The problem at this site is how to cover a long, largely hydrophobic surface that has charged side chains and exposed backbone along its edges. The target is a prophage tail fiber N-terminal domain-containing protein from Enterobacteriaceae, and the binder is a 63-residue minibinder with two helices. Every structure and effect here comes from computer prediction, and none has been confirmed by experiment.

Target sequence: MAVRISGVLKDGAGKPIQNCTIQLKARRNSTTVVVNTVASENPDEAGRYTMDVEYGQYSVSLLVEGFPPSHAGIITVYEDSKPGTLNDFLGAMTEDDARPEALRRFELMVEEVARNASAVAQNTAAAKKSASDASTSAREAATHATDAAGSARAASTSAGQAASSAHCPAPAYCSAARFLIHPPDLQPALH

Starting binder: DADSFASALMAIIAFMIEELRHFKKHIKSPVIDKLLEVLERILKKLRELKKDINKDKKKRRRD

Binder helix 1 lies against the target's strands, loops and helices, while helix 2 follows a long target helix. Each step mutates the working design, meaning the best so far, and is compared with it.

## Step 1: A11→N

Binder A11, in helix 1, only grazes the target loop at K10, D11, G12 and I17. There is reason to expect that A11→N makes binding much weaker. The variant cannot be placed reliably on the target, perhaps because a larger, polar side chain crowds the loop. Alanine stays.

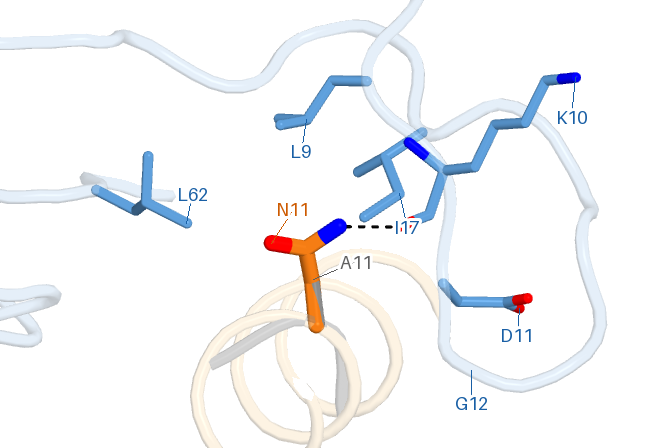
A11→N near target K10, D11, G12 and I17, with the old side chain gray, the new one orange and target residues blue. Only one of the repeated predictions is pictured each time, with dashes for its possible hydrogen bonds; the text follows the consensus of the predictions, so the two can differ.

## Step 2: I12→R

Binder I12, in helix 1, rests on target strand residues L62, S70 and A72. Due to I12→R, the predicted interaction is badly undermined. No dependable complex emerges, plausibly because a long, charged side chain is costly to bury in a compact, uncharged site. The mutation is dropped.

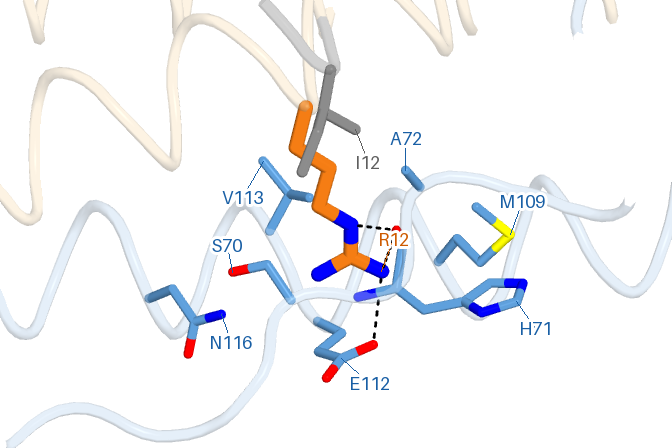
I12→R with target S70, H71, A72 and V113.

## Step 3: E19→Q

Binder E19, further along helix 1, touches target F106. E19→Q gives a better binder in the prediction. Glutamine keeps F106 and also reaches target L90. A neutral amide may sit more easily than a carboxylate between these greasy side chains, though that is a tentative reading. Q19 enters the working design.

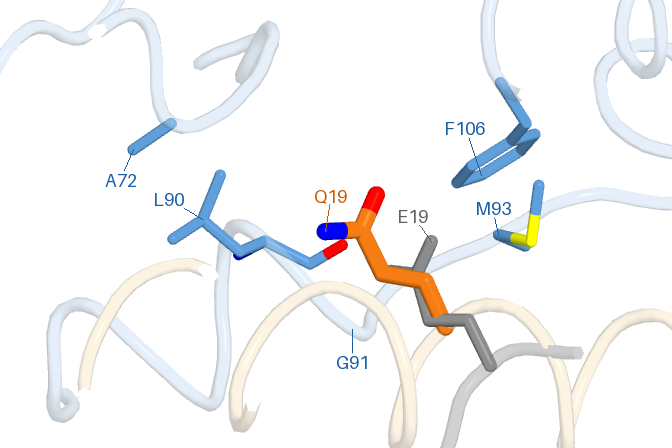
E19→Q with target A72, L90 and F106.

## Step 4: A11→T

Binder A11 lightly contacts target K10, D11, G12, I17 and L62. Modelled binding deteriorates after A11→T. Threonine presses against target L9, K10, I17 and L62 and hydrogen-bonds to the K10 backbone. Further away, binder F23 gains target D97 and binder I27 loses target R99. Extra bulk here may nudge the helix out of place, outweighing the new bond. Alanine is kept.

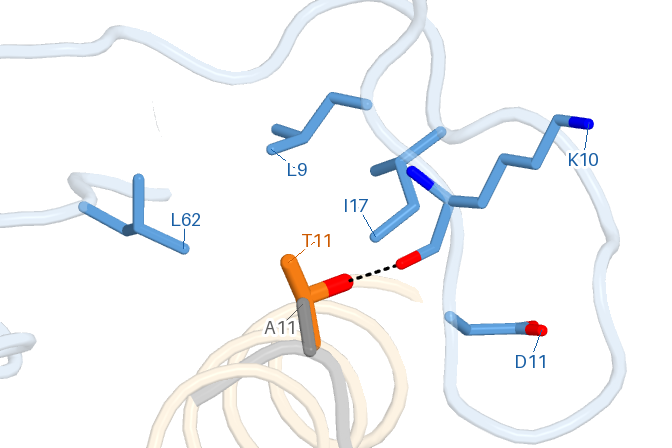
A11→T with target L9, K10, I17 and L62.

## Step 5: I12→V

Binder I12 now contacts target L62, S70, H71 and A72. I12→V is predicted to improve binding. Valine gives up H71 but holds the rest, while binder A11 meets target L9 and binder H22 and H26 engage target E95. Trimming one carbon may let helix 1 settle closer without losing its hydrophobic character. V12 is carried forward.

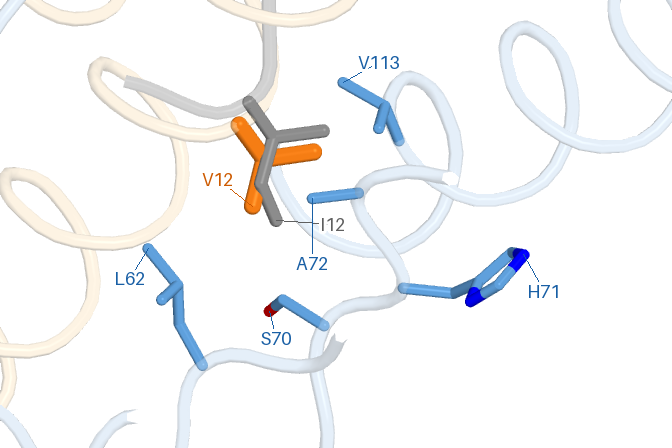
I12→V with target L62, S70, H71 and A72.

## Step 6: A8→V

Binder A8, a turn earlier in helix 1, sits on target L62. Adding A8→V is expected to make binding weaker. Valine also reaches target V64, but binder F5 loses that residue, binder A11 loses target L9 and binder F15 loses target A72. The branched side chain seems to prop the helix away from the surface, and it is not kept.

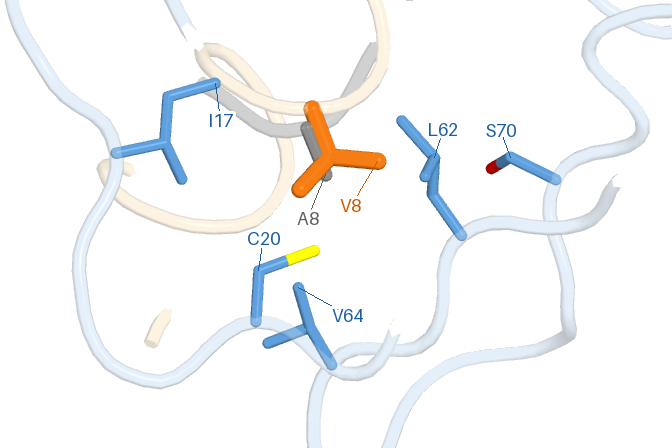
A8→V with target I17, L62 and V64.

## Step 7: F15→Q/I27→M/L49→R

Binder F15 in helix 1 nestles among target L9, A72, L86, N87 and L90. Binder I27, in the connecting loop, touches target A98 and R99, and binder L49 in helix 2 covers target V120, A121 and T124. There is reason to expect that these mutations make binding far weaker.

Q15 retains only L90, M27 shifts to target L103, and R49 just skims V120 and A121. Lost hydrophobic packing is a likely cause, though no one mutation can be singled out. All are dropped.

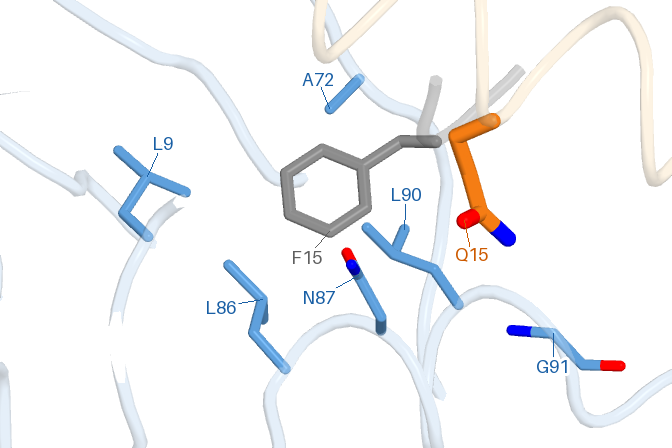
F15→Q with target L9, A72, L86, N87 and L90.

## Step 8: A11→D/V12→G/H22→L

Binder A11 touches target L9, binder V12 rests on target L62, S70 and A72, and binder H22 contacts target G91 and hydrogen-bonds to target E95. Due to this combination, the modelled interaction is severely undermined. No credible binding arrangement remains. Aspartate brings charge near target D11, and glycine removes packing and tends to destabilize helices, so either could contribute. The working design stands.

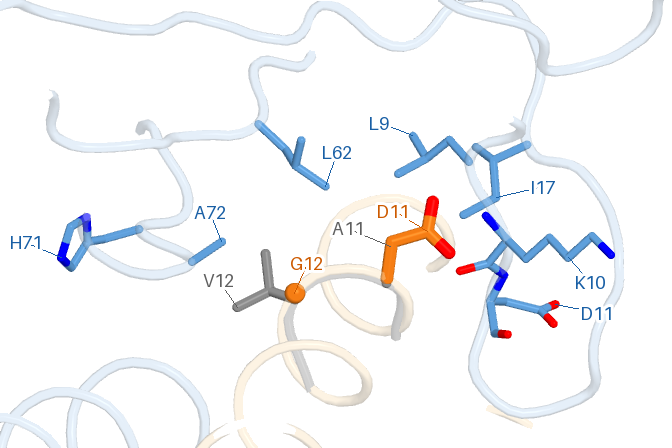
V12→G and A11→D, laid onto the earlier design's pose, with target L9, D11, L62 and A72.

## Step 9: L49→T

Binder L49 lies across target V120, A121 and T124. L49→T brings essentially no change in predicted binding. Threonine loses A121 but keeps the other two, and small gains and losses elsewhere may cancel. This end of helix 2 apparently tolerates a smaller, more polar residue. With nothing gained, leucine stays.

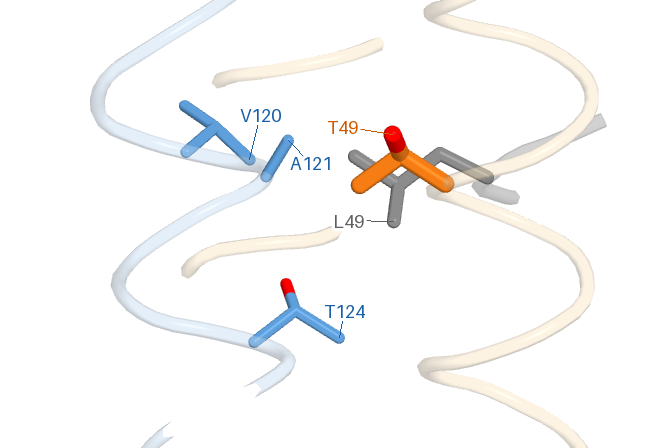
L49→T with target V120, A121 and T124.

## Step 10: S4→I/A14→M/K25→A

These helix 1 residues make only glancing contacts: S4 with target V64, A14 with target D11 and G12, and K25 with target E95. Computed binding deteriorates after the triple mutation. I4 settles against V64 and M14 against G12, while A25 has no lasting contact. Binder H22 and H26 both let go of E95, and binder A11 leaves target L9. The added bulk may shift the helix, but the effects cannot be separated, and the set is discarded.

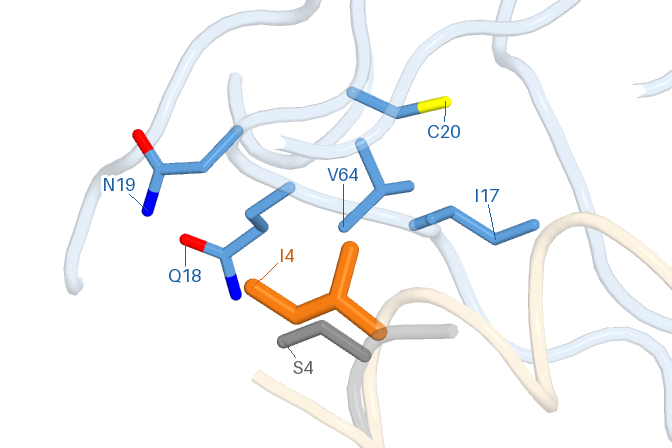
S4→I with target I17, C20 and V64.

## Step 11: D56→V

Binder D56, late in helix 2, forms a salt bridge with target K128. D56→V makes no real difference to predicted binding. Valine lies against the same lysine without pairing with its charge. A salt bridge at the rim competes with water, which may be why it is dispensable. D56 remains.

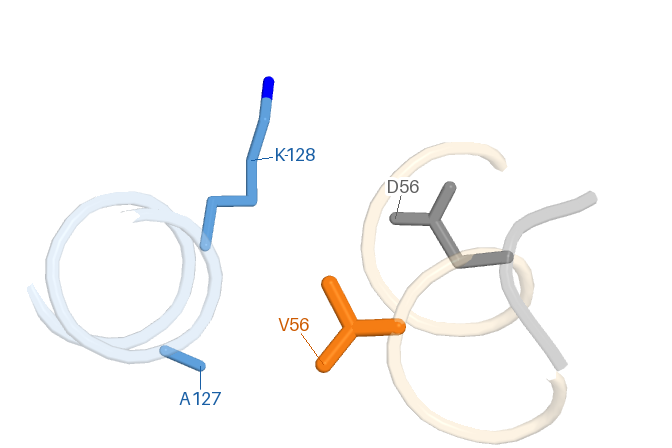
D56→V with target A127 and K128.

## Step 12: Q19→E

In the working design, binder Q19 hydrogen-bonds to the backbone of target A72 and touches target L90, T94 and F106. Adding Q19→E is expected to leave binding about the same. Glutamate keeps L90 and F106 but loses T94 and the hydrogen bond. The contacts do not explain why undoing step 3 costs so little. Glutamine's advantage may depend on the surrounding sequence, which now includes V12. Q19 is retained.

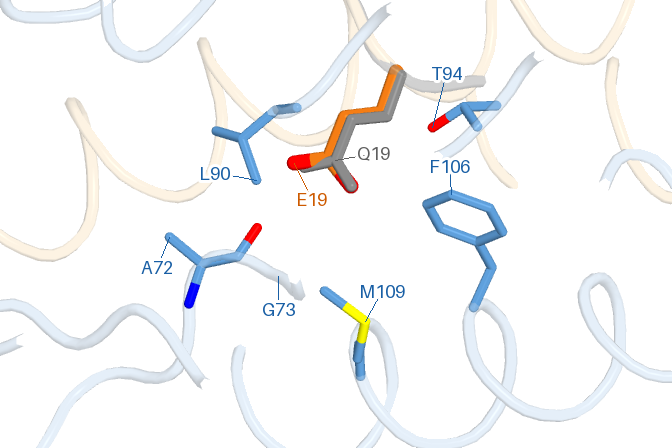
Q19→E with target A72, L90, T94 and F106.

## Step 13: L9→K/A11→L/F23→H

In helix 1, binder L9 contacts target N116 and A117, binder A11 touches the target's own L9, and binder F23 lies against target A98, R99, A102 and L103. There is reason to expect that this trio makes binding much weaker. The complex becomes too uncertain to read. Burying a charge, crowding position 11 and making the ring at 23 polar are all possible causes. None of the mutations is kept.

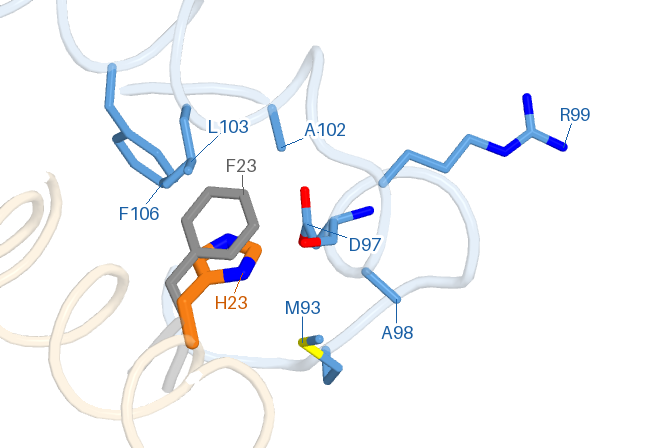
F23→H with target A98, R99, A102 and L103.

## Step 14: S4→A/H22→I/K59→E

Binder S4 brushes target V64, binder H22 touches target G91 and hydrogen-bonds to target E95, and binder K59 in helix 2 has no persistent partner. Due to these mutations, the predicted interaction is reinforced.

I22 trades the hydrogen bond for packing against target G91, T94 and E95, while A4 still only brushes V64 and E59 stays free. The packing at 22 is the most visible gain, but alanine's helix preference or the altered charge could also matter. All three join the working design.

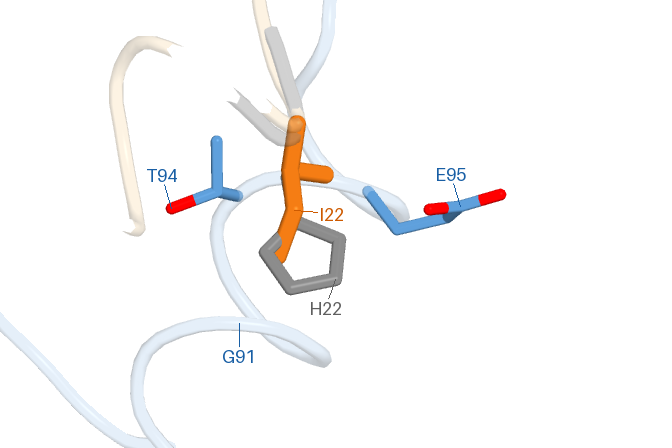
H22→I with target G91, T94 and E95.

## Step 15: Q19→M/F23→Y/I32→F

Binder Q19 bonds to the target A72 backbone and contacts target L90, T94 and F106. Binder F23 is surrounded by target T94, A98, R99, A102, L103 and F106, and binder I32 in helix 2 grazes L103. Together, the mutations give a far worse binder in the prediction. No trustworthy complex forms. Methionine cannot replace the amide's hydrogen bond, and the larger side chains at 23 and 32 may crowd this region, but the cause is unresolved. The set is dropped.

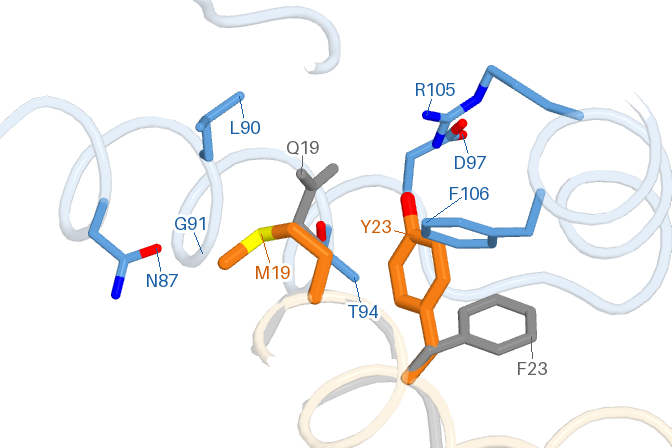
F23→Y and Q19→M, laid onto the earlier design's pose, with target L90, T94 and F106.

## Step 16: D1→N/F5→M/L20→E

Binder D1, ahead of helix 1, skims target V64, E65 and F67. Binder F5 fits among target V64, F67, N116 and V120, and binder L20 leans on target F106. Predicted binding deteriorates sharply after these mutations, leaving no reliable placement. Losing the ring at 5 or putting an acid against F106 could each be responsible. The working design is unchanged.

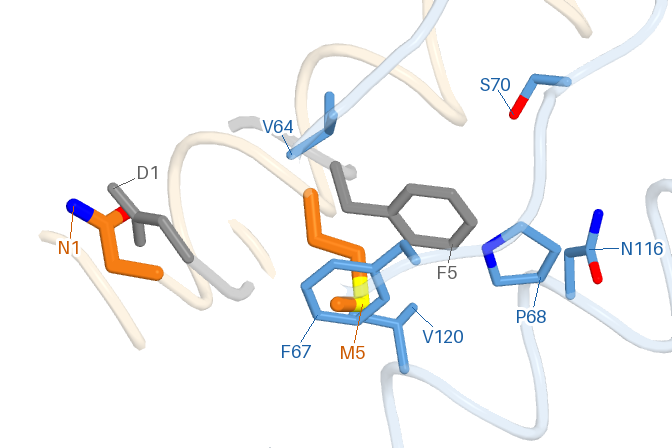
F5→M and D1→N, laid onto the earlier design's pose, with target V64, F67, N116 and V120.

## Step 17: D1→S

Binder D1 has only fleeting contact with target V64, E65 and F67. D1→S makes essentially no difference to modelled binding. Serine touches the same residues just as lightly, as might be expected of a loose chain end. Aspartate stays.

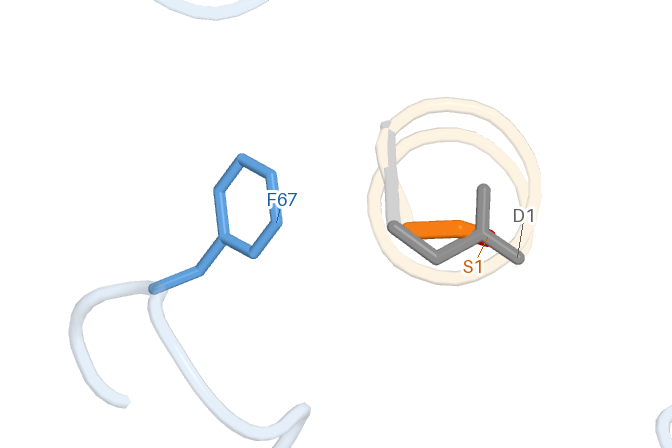
D1→S with target F67.

## Step 18: L9→K

Binder L9 sits against N116 and A117 of the long target helix. Adding L9→K alone is predicted to make binding far weaker. Lysine keeps N116, leaves A117 and hydrogen-bonds to target S70, while binder F5 loses N116. The new bond probably cannot pay for burying a charge where leucine was. This mutation could by itself account for the loss in step 13, and it is not kept.

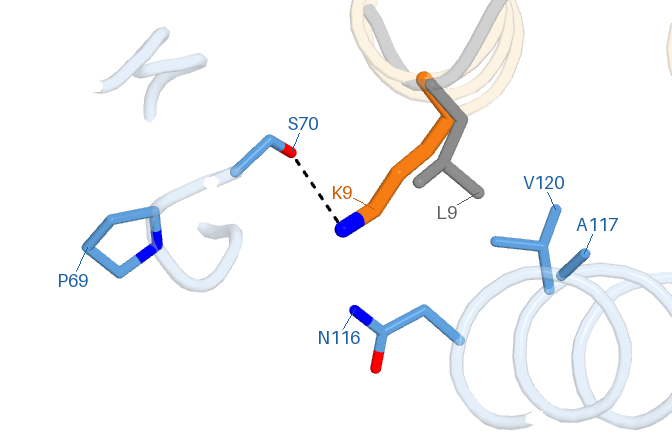
L9→K with target S70, N116 and A117.

## What the target wants

The best design overall comes from step 14 and carries S4→A/I12→V/E19→Q/H22→I/K59→E. It is predicted to bind far better than the start, with a confidently modelled interface.

Final binder: DADAFASALMAVIAFMIEQLRIFKKHIKSPVIDKLLEVLERILKKLRELKKDINKDKKERRRD

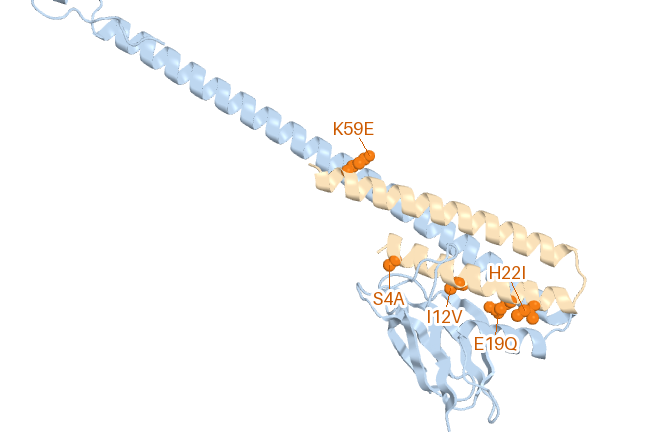
The final complex, with the target pale blue, the binder pale orange and side chains that differ from the start as orange spheres.

The predictions favor a hydrophobic helix 1 face with carefully matched sizes: alanine at binder positions 8 and 11, leucine at 9, and valine at 12 over the target's strands. Binder F5, F15, L20 and F23 supply larger nonpolar contacts, although they were only replaced alongside other mutations. Glutamine at 19 reaches the target A72 backbone, with an advantage that seems to depend on context, and isoleucine at 22 belongs to a favorable combination.

On helix 2, binder L35, V38, L39, I42 and L46 cover the target from F106 to A117, but their preferences are untested. Binder positions 1, 49 and 56 each tolerate a substitution without predicted gain.

The predictions argue against positive charge at binder positions 9 and 12, and against extra bulk at 8 and 11. They also warn against valuing a hydrogen bond or added contact for its own sake, since either can accompany a poorer fit of the whole helix.